The target is antibiotic biosynthesis monooxygenase from Sphingopyxis.

Target sequence: MILITGHVILTPEHRERMIALGAEHSARSRGEPGCLAHHCHIDAVPRQARDGSAYECLTFVEEWESVDAVRAHFALPAARAFVADMRALSPQPPAIRIYAAEDMTAKLMG

Starting nanobody, numbered sequentially along its chain: EVQLVESGGGLVQPGGSLRLSCAASGFTFSKAIFGWFRQAPGQEREFVALISRSGDKTDYEDSAKGRFTISRDNAKNTVYLQMNSLKPEDTGVYFCAAFLVSRTLGVAYAYWGQGTQVTVSS

Computed backbone of the complex, before any changes:
């Protein structure tokens, strides 16, 4: 199982557009082969930067069956367009981490 | 059940105007961001216009600026797209979209209508 976490910094100017595009991306991704989960979240409380200013993020949590499913996802024109939109609308590129993951619930909880 | 029902599409000559309507039900209308997207045959769905929850902020794709106006009427639970100076390039199926953020979890959801056809040709 592949776990992906990601975030992109929202700007006040583009806040609503980034939310809409993120929600669309997440909904479309859930229909892709090998997608087990894909969620788009907005921070309930704004984060603080080192200089004390407030900012918000869109955060993505994704679960995929396999590396091949993730590669297919990244190759789709719609997914590439979403990344391009986030790069254009956010002050920073999207930050993502990709993990090979094992469900430890049974071992650790019971 | 969330429902979005578009209407007002049709055939129009270049330079003409159309007003699309989107009737929304099944959720608190004032809590949603609304948008219009369009899809031409063989093309991906593309962003056209967006309106904030309060209606005080709007956003448009570049070719729509100055020609299209998105608006909302909270009393009628309806979103509009006024399209002026229509061009053949505007031809496509126009979809209304609602974007909601869950209060407790901050999850962003997208809901879509079935679309209404707009055809601009002489």
């Amino acid at each position: 199982m592949i776990l992906i976490t990601g975030h992109v910094i929202l700007t006040p100017e583009h806040r609503e557009r980034m939310i809409a595009l993120g929600a669309e991306h997440s909904a479309r991704s859930r229909g892709e082969p090998g997608c087990l989960a894909h969620h788009c979240h907005i921070d309930a409380v704004p984060r603080q930067a080192r200089d004390g200013s407030a900012y918000e993020c869109l955060t993505f949590v994704e679960e995929w069956e396999s590396v091949d499913a993730v590669r297919a996802h990244f190759a789709l024109p719609a997914a590439r367009a979403f990344v391009a939109d986030m790069r254009a609308l956010s002050p920073q590129p999207p930050a993502i981490r990709i993990y090979a993951a094992e469900d430890m619930t049974a071992k650790l909880m019971g | 059940e969330v429902q979005l029902v578009e209407s007002g599409g049709g055939l129009v000559q270049p330079g003409g105007s159309l007003r699309l309507s989107c009737a929304a039900s099944g959720f608190t209308f004032s809590k949603a961001i609304f948008g219009w997207f369009r899809q031409a045959p063989g093309q991906e769905r593309e962003f056209v216009a967006l309106i904030s929850r309060s209606g005080d902020k709007t956003d448009y794709e570049d070719s729509a600026k100055g020609r299209f106006t998105i608006s909302r009427d909270n009393a009628k639970n309806t979103v509009y797209l006024q399209m002026n100076s229509l061009k053949p390039e505007d031809t496509g199926v126009y979809f209304c979209a609602a974007f909601l953020v869950s209060r407790t979890l901050g999850v962003a959801y997208a809901y879509w209508g079935q679309g209404t056809q707009v055809t601009v040709s002489s």

Every structure and outcome here is a computer prediction, and none has been measured in a binding experiment.

## Variant 1: L50W

We begin with L50W in the binder's CDR2, and the modelled interaction gets much weaker. Leu50 rests against Glu16, Arg17 and Ala20 on a target helix. With tryptophan, the binder cannot be placed reliably, which suggests that the large ring does not fit.

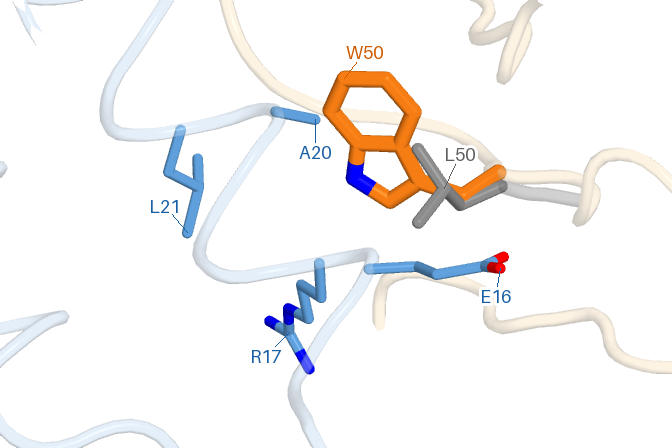
L50W, with the old side chain in gray, the new one in orange, and target Glu16, Arg17, Ala20 and Leu21 in blue. These views use one predicted model apiece and draw its polar contacts as dashes; the discussion ignores those that don't recur across predictions.

## Variant 2: K57Y

K57Y, also in CDR2, is predicted to impair binding severely. Lys57 hydrogen-bonds to the backbone of target Pro12 and Glu13, whereas tyrosine yields no dependable complex. A rigid ring may be a poor substitute for a flexible, charged chain beside this target loop.

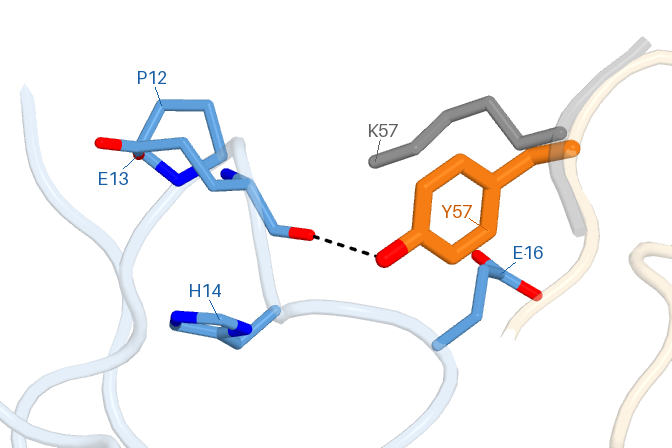
K57Y beside target Pro12, Glu13, His14 and Glu16.

## Variant 3: S52Q

With S52Q in CDR2, the modelled interface deteriorates. Ser52 only grazes target Glu16, yet glutamine leaves the binder's placement uncertain. Perhaps there is little room for a longer side chain.

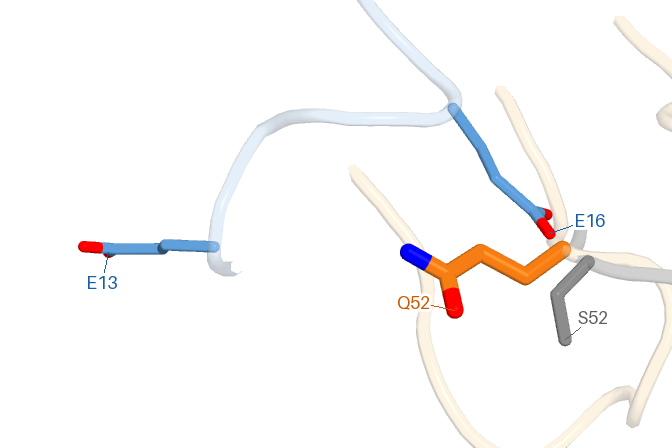
S52Q with target Glu13 and Glu16.

## Variant 4: V107L

Moving to CDR3, V107L leaves predicted binding about the same. Val107 lies against target His41, while leucine just brushes Cys40 and His41 on that strand. Its extra carbon seems to find no useful surface, and the starting design remains the running best.

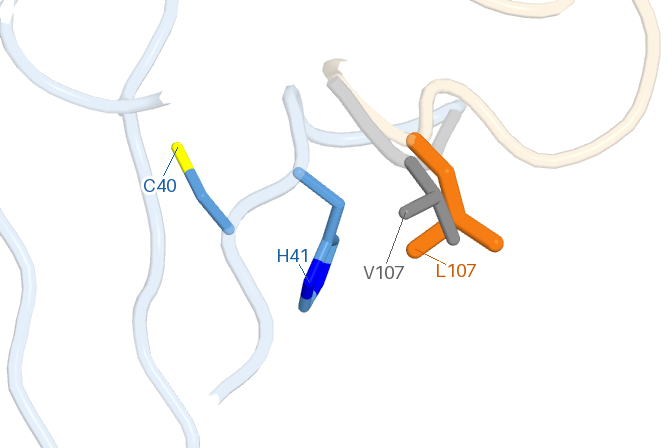
V107L with target Cys40 and His41.

## Variant 5: V101I

V101I in CDR3 is predicted to improve binding. Valine touches target Ile42; isoleucine keeps that contact and also reaches target Ile19, plausibly filling a hydrophobic space between strand and helix.

Elsewhere, binder Asp59 gains a hydrogen bond to target His14, and binder Arg53 is no longer near the like-charged target Arg15. Binder Ile33 and Ala108 lose their packing against target Ile19 and Cys40, respectively. We carry V101I forward in the running best.

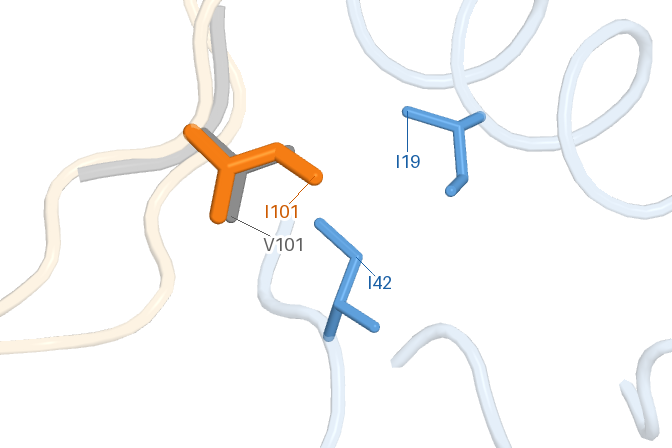
V101I with target Ile19 and Ile42.

## Variant 6: K57P

Back in CDR2, K57P makes the modelled interaction weaker. In the running best, Lys57 bonds to the backbone of target Pro12 and forms a salt bridge with Glu16. Proline has neither a donor nor a charge, and makes no lasting contact. The bond from binder Asp59 to target His14 also goes, and a new salt bridge from binder Arg53 to target Glu16 apparently fails to compensate.

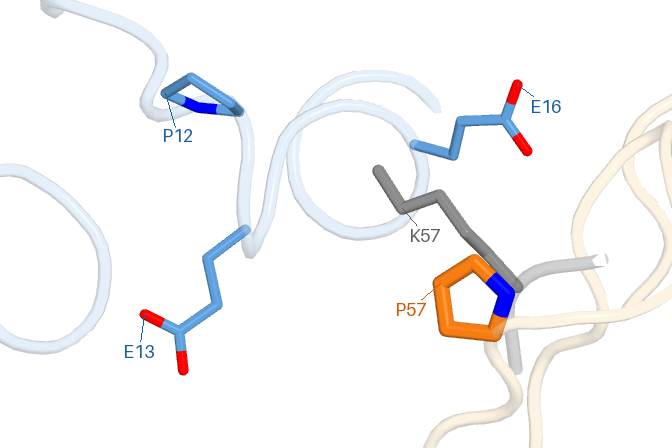
K57P beside target Pro12, Glu13 and Glu16.

## Variant 7: D59T

The CDR2 mutation D59T is predicted to impair binding. Asp59 hydrogen-bonds to target His14 and pairs its charge with Arg17, while neutral threonine keeps only the packing against Arg17. Binder Phe47 also loses touch with that arginine, and binder Lys57 loses its salt bridge, so the carboxylate may help organize the whole patch.

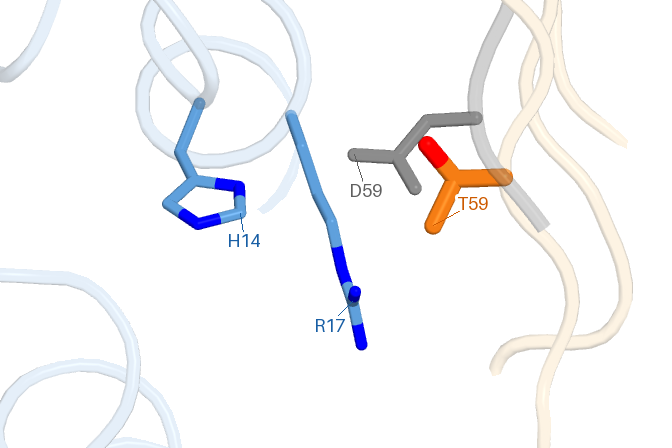
D59T with target His14 and Arg17.

## Variant 8: F99D

With F99D in CDR3, the modelled interface deteriorates sharply. Phe99 covers target Ala20, and with aspartate no trustworthy arrangement emerges. The likely cost is putting a charge that prefers water against a nonpolar part of the helix.

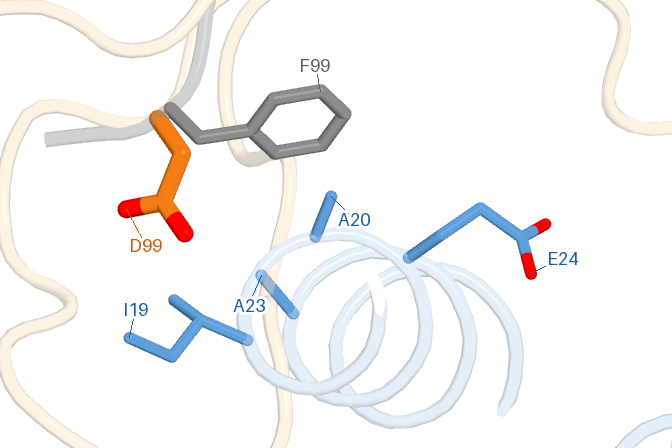
F99D laid onto the earlier design's pose, with target Ile19, Ala20, Ala23 and Glu24.

## Variant 9: K57Y

K57Y returns, now alongside Ile101, and the modelled interaction gets far weaker. Lysine's links to target Pro12 and Glu16 give way to a complex that cannot be reliably predicted. Together with proline, this points to a need for lysine's reach and amino group.

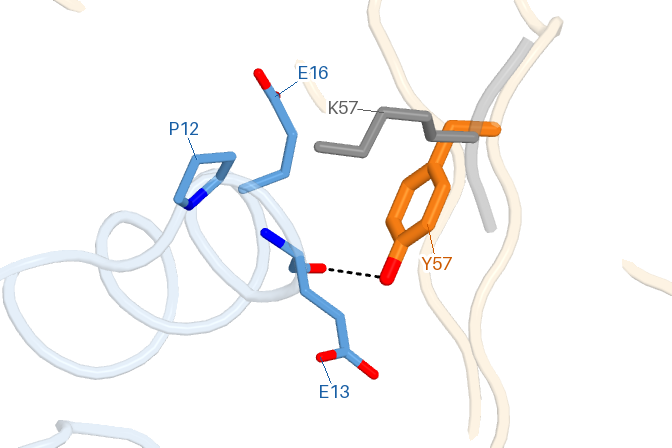
K57Y with target Pro12, Glu13 and Glu16.

## Variant 10: D59E

D59E makes little difference to predicted binding. Glutamate keeps the hydrogen bond to target His14 and still leans on Arg17, but trades the salt bridge for a bond to that residue's backbone and approaches the negative Glu16. An acid that reaches His14 may matter more than the exact pairing with Arg17. Aspartate stays.

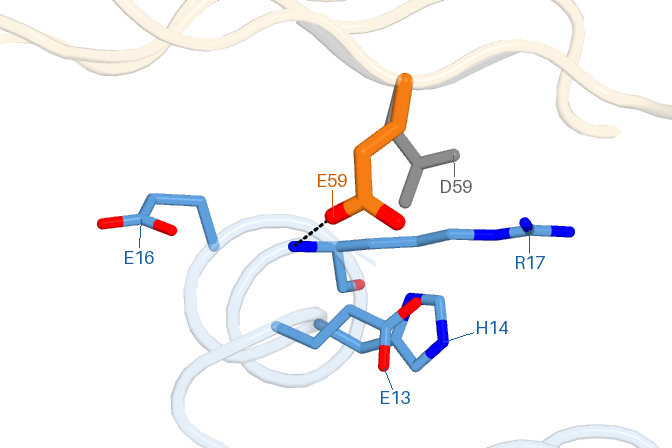
D59E among target Glu13, His14, Glu16 and Arg17.

## Variant 11: V107E

With V107E in CDR3, the modelled interaction gets stronger. Valine contacts only target His41; glutamate lies along both His39 and His41 and hydrogen-bonds to His39. Engaging more of this strand, which leucine does not manage, probably explains the gain. V107E joins V101I in the running best.

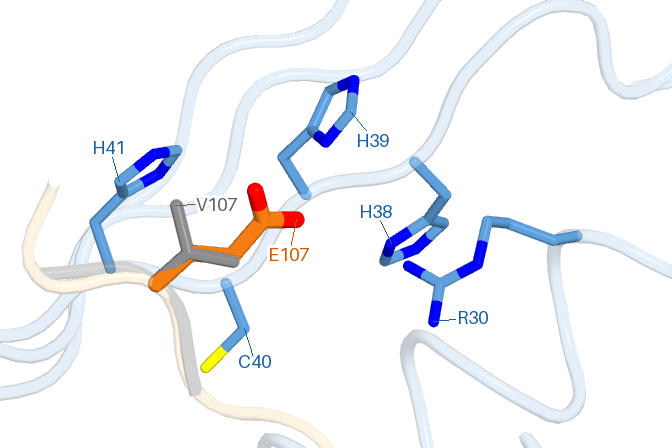
V107E with target Arg30, His38, His39, Cys40 and His41.

## Variant 12: L50I

L50I in CDR2 is predicted to improve binding. In the running best, Leu50 touches target Glu16 and Arg17, and isoleucine adds Ala20. Binder Ile33 and Phe99 also regain contact with target Ile19 and Ala23, respectively. Given the tryptophan result, the helix seems to favor a change of shape over added bulk. We keep this mutation too.

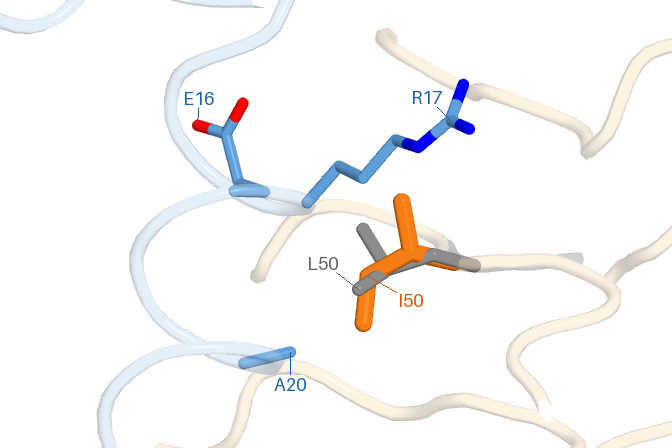
L50I with target Glu16, Arg17 and Ala20.

## Variant 13: T104R

T104R in CDR3 leaves the modelled interaction essentially unchanged. Neither threonine nor arginine stays in touch with the target, so the added charge has no evident partner. The running best retains threonine.

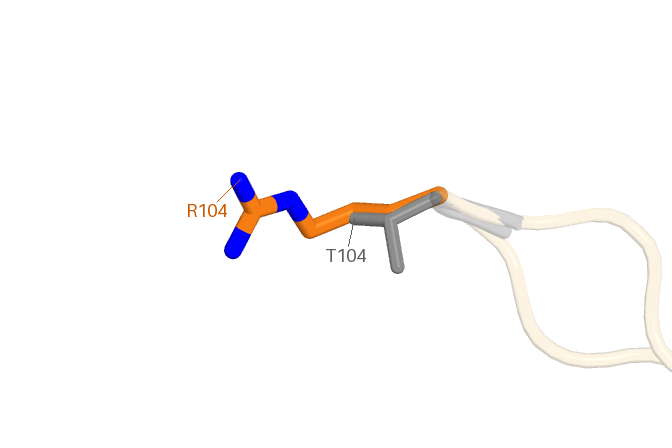
T104R, with no target residue near enough to draw.

## Variant 14: S52Y

With S52Y in CDR2, the modelled interface deteriorates greatly. Ser52 now sits against target Glu16. Tyrosine does too, and adds hydrogen bonds to the backbone of Glu13 and Glu16. However, binder Ile50 loses its packing and Lys57 its salt bridge with that same Glu16, which pairs with binder Arg53 instead. As with glutamine, size may be the problem: new bonds need not pay for disturbed neighbors.

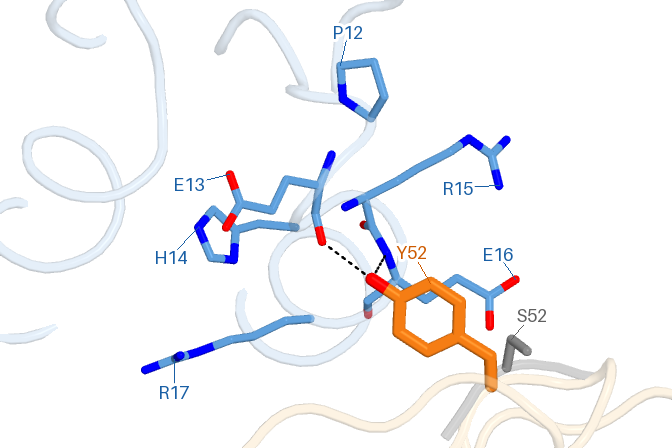
S52Y beside the target stretch from Pro12 to Arg17.

## Variant 15: K31E

In CDR1, K31E has no appreciable effect on predicted binding. Neither side chain makes a persistent target contact, which is presumably why reversing the charge matters so little. The mutation is not kept.

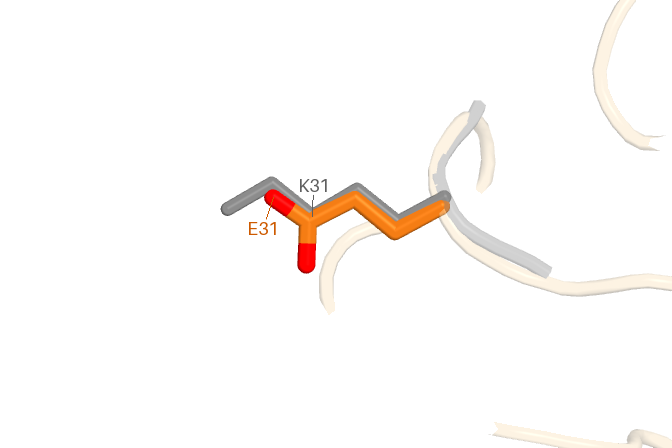
K31E, with no target residue within drawing distance.

## Variant 16: E107I

With E107I in CDR3, the modelled interaction holds about steady. Isoleucine gives up the hydrogen bond to target His39 but still covers His39 and His41, while binder Ile101 loses contact with target Ile19. This suggests that packing across the histidines matters more than charge. Glu107 remains in the running best.

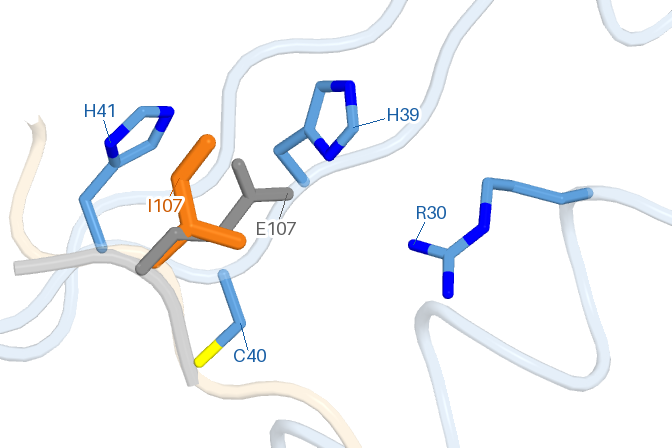
E107I with target Arg30, His39, Cys40 and His41.

## Variant 17: G106P

Next door, G106P is predicted to impair binding. Gly106 makes a backbone-to-backbone hydrogen bond with target Ile42; proline preserves it and adds a bond from its backbone to target His41. These contacts do not explain the loss, though proline's ring may strain the loop.

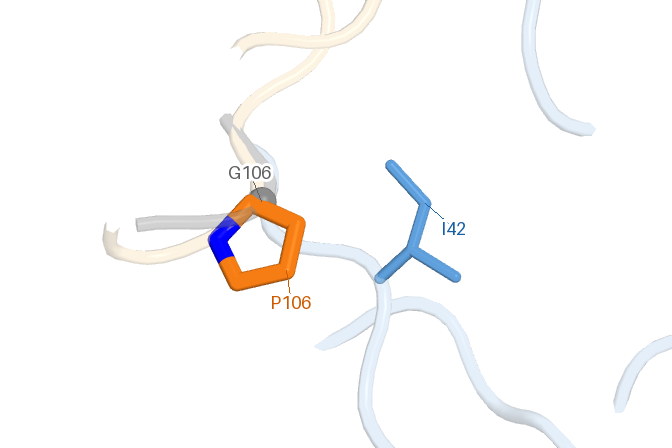
G106P with target Ile42.

## Variant 18: D59R

D59R in CDR2 makes the modelled interaction much weaker. Aspartate engages target His14 and Arg17, whereas with arginine the binder finds no convincing position. A long, positive side chain probably repels Arg17 and crowds the site.

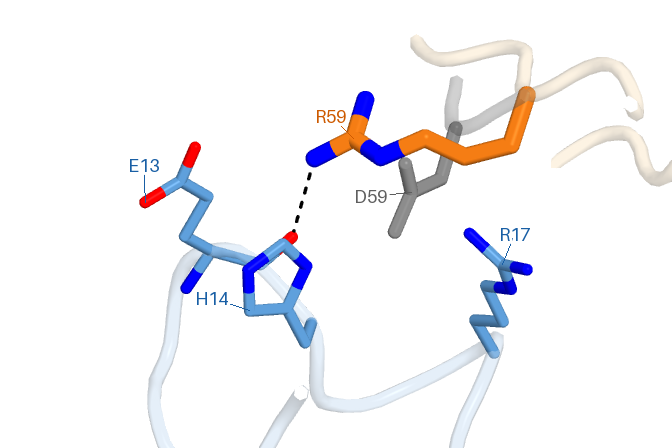
D59R near target Glu13, His14 and Arg17.

## Variant 19: D59S

With D59S, the modelled interface deteriorates. Serine touches and hydrogen-bonds to target Arg17, but lacks aspartate's salt bridge and its bond to target His14. As with threonine, a hydroxyl appears unable to replace the carboxylate, so Asp59 stays.

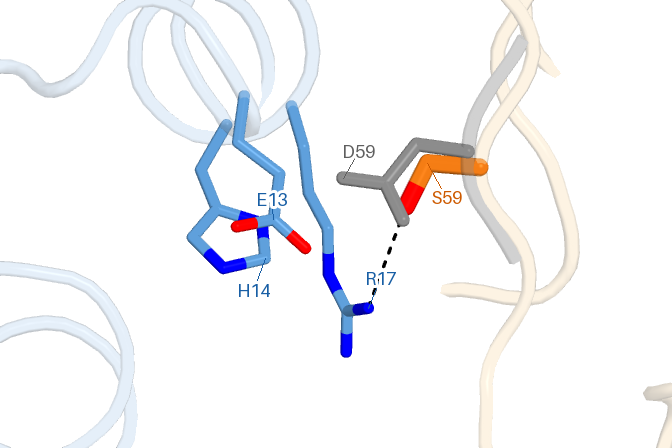
D59S near target Glu13, His14 and Arg17.

## The overall best

The best design in the series combines L50I, V101I and V107E, and its modelled interaction is far stronger than that of the starting nanobody.

Final sequence: EVQLVESGGGLVQPGGSLRLSCAASGFTFSKAIFGWFRQAPGQEREFVAIISRSGDKTDYEDSAKGRFTISRDNAKNTVYLQMNSLKPEDTGVYFCAAFLISRTLGEAYAYWGQGTQVTVSS

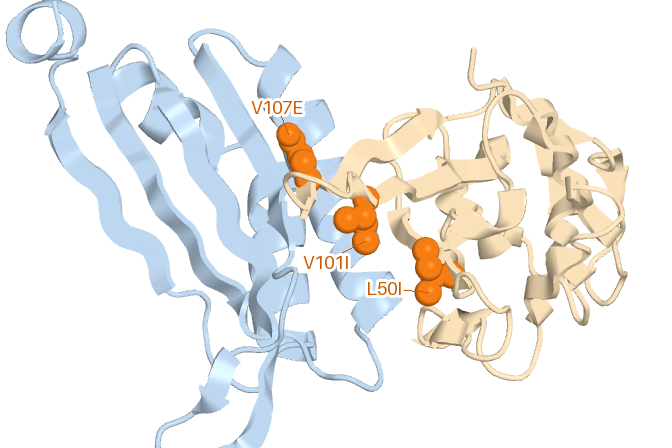
The final complex, with the target in pale blue, the binder in pale orange, and the L50I, V101I and V107E side chains as orange spheres.

## What this target wants from a binder

Along the target helix from Glu16 to Ala23, the predictions favor well-fitted nonpolar side chains: isoleucine at binder position 50, phenylalanine at 99, and isoleucine at 101, which spans target Ile19 and Ile42. Binder Ile33, Phe47, Ala110 and Trp112 also line this helix, but their preferences are untested.

On the target strand, the modelled binder forms backbone hydrogen bonds from its Gly106 and Ala108 to target Ile42 and Cys40. Between them, binder position 107 does best with a side chain that covers target His39 and His41, as glutamate and isoleucine both do.

Around target Pro12, His14, Glu16 and Arg17, the predictions favor complementary charges, with lysine at binder position 57 and an acid at 59, plus a small serine at 52.

They disfavor tryptophan at binder position 50, larger residues at 52, tyrosine or proline at 57, hydroxyl or positive side chains at 59, aspartate at 99 and proline at 106. Changing the charge at 31 or 104, away from the contact surface, brings no predicted benefit.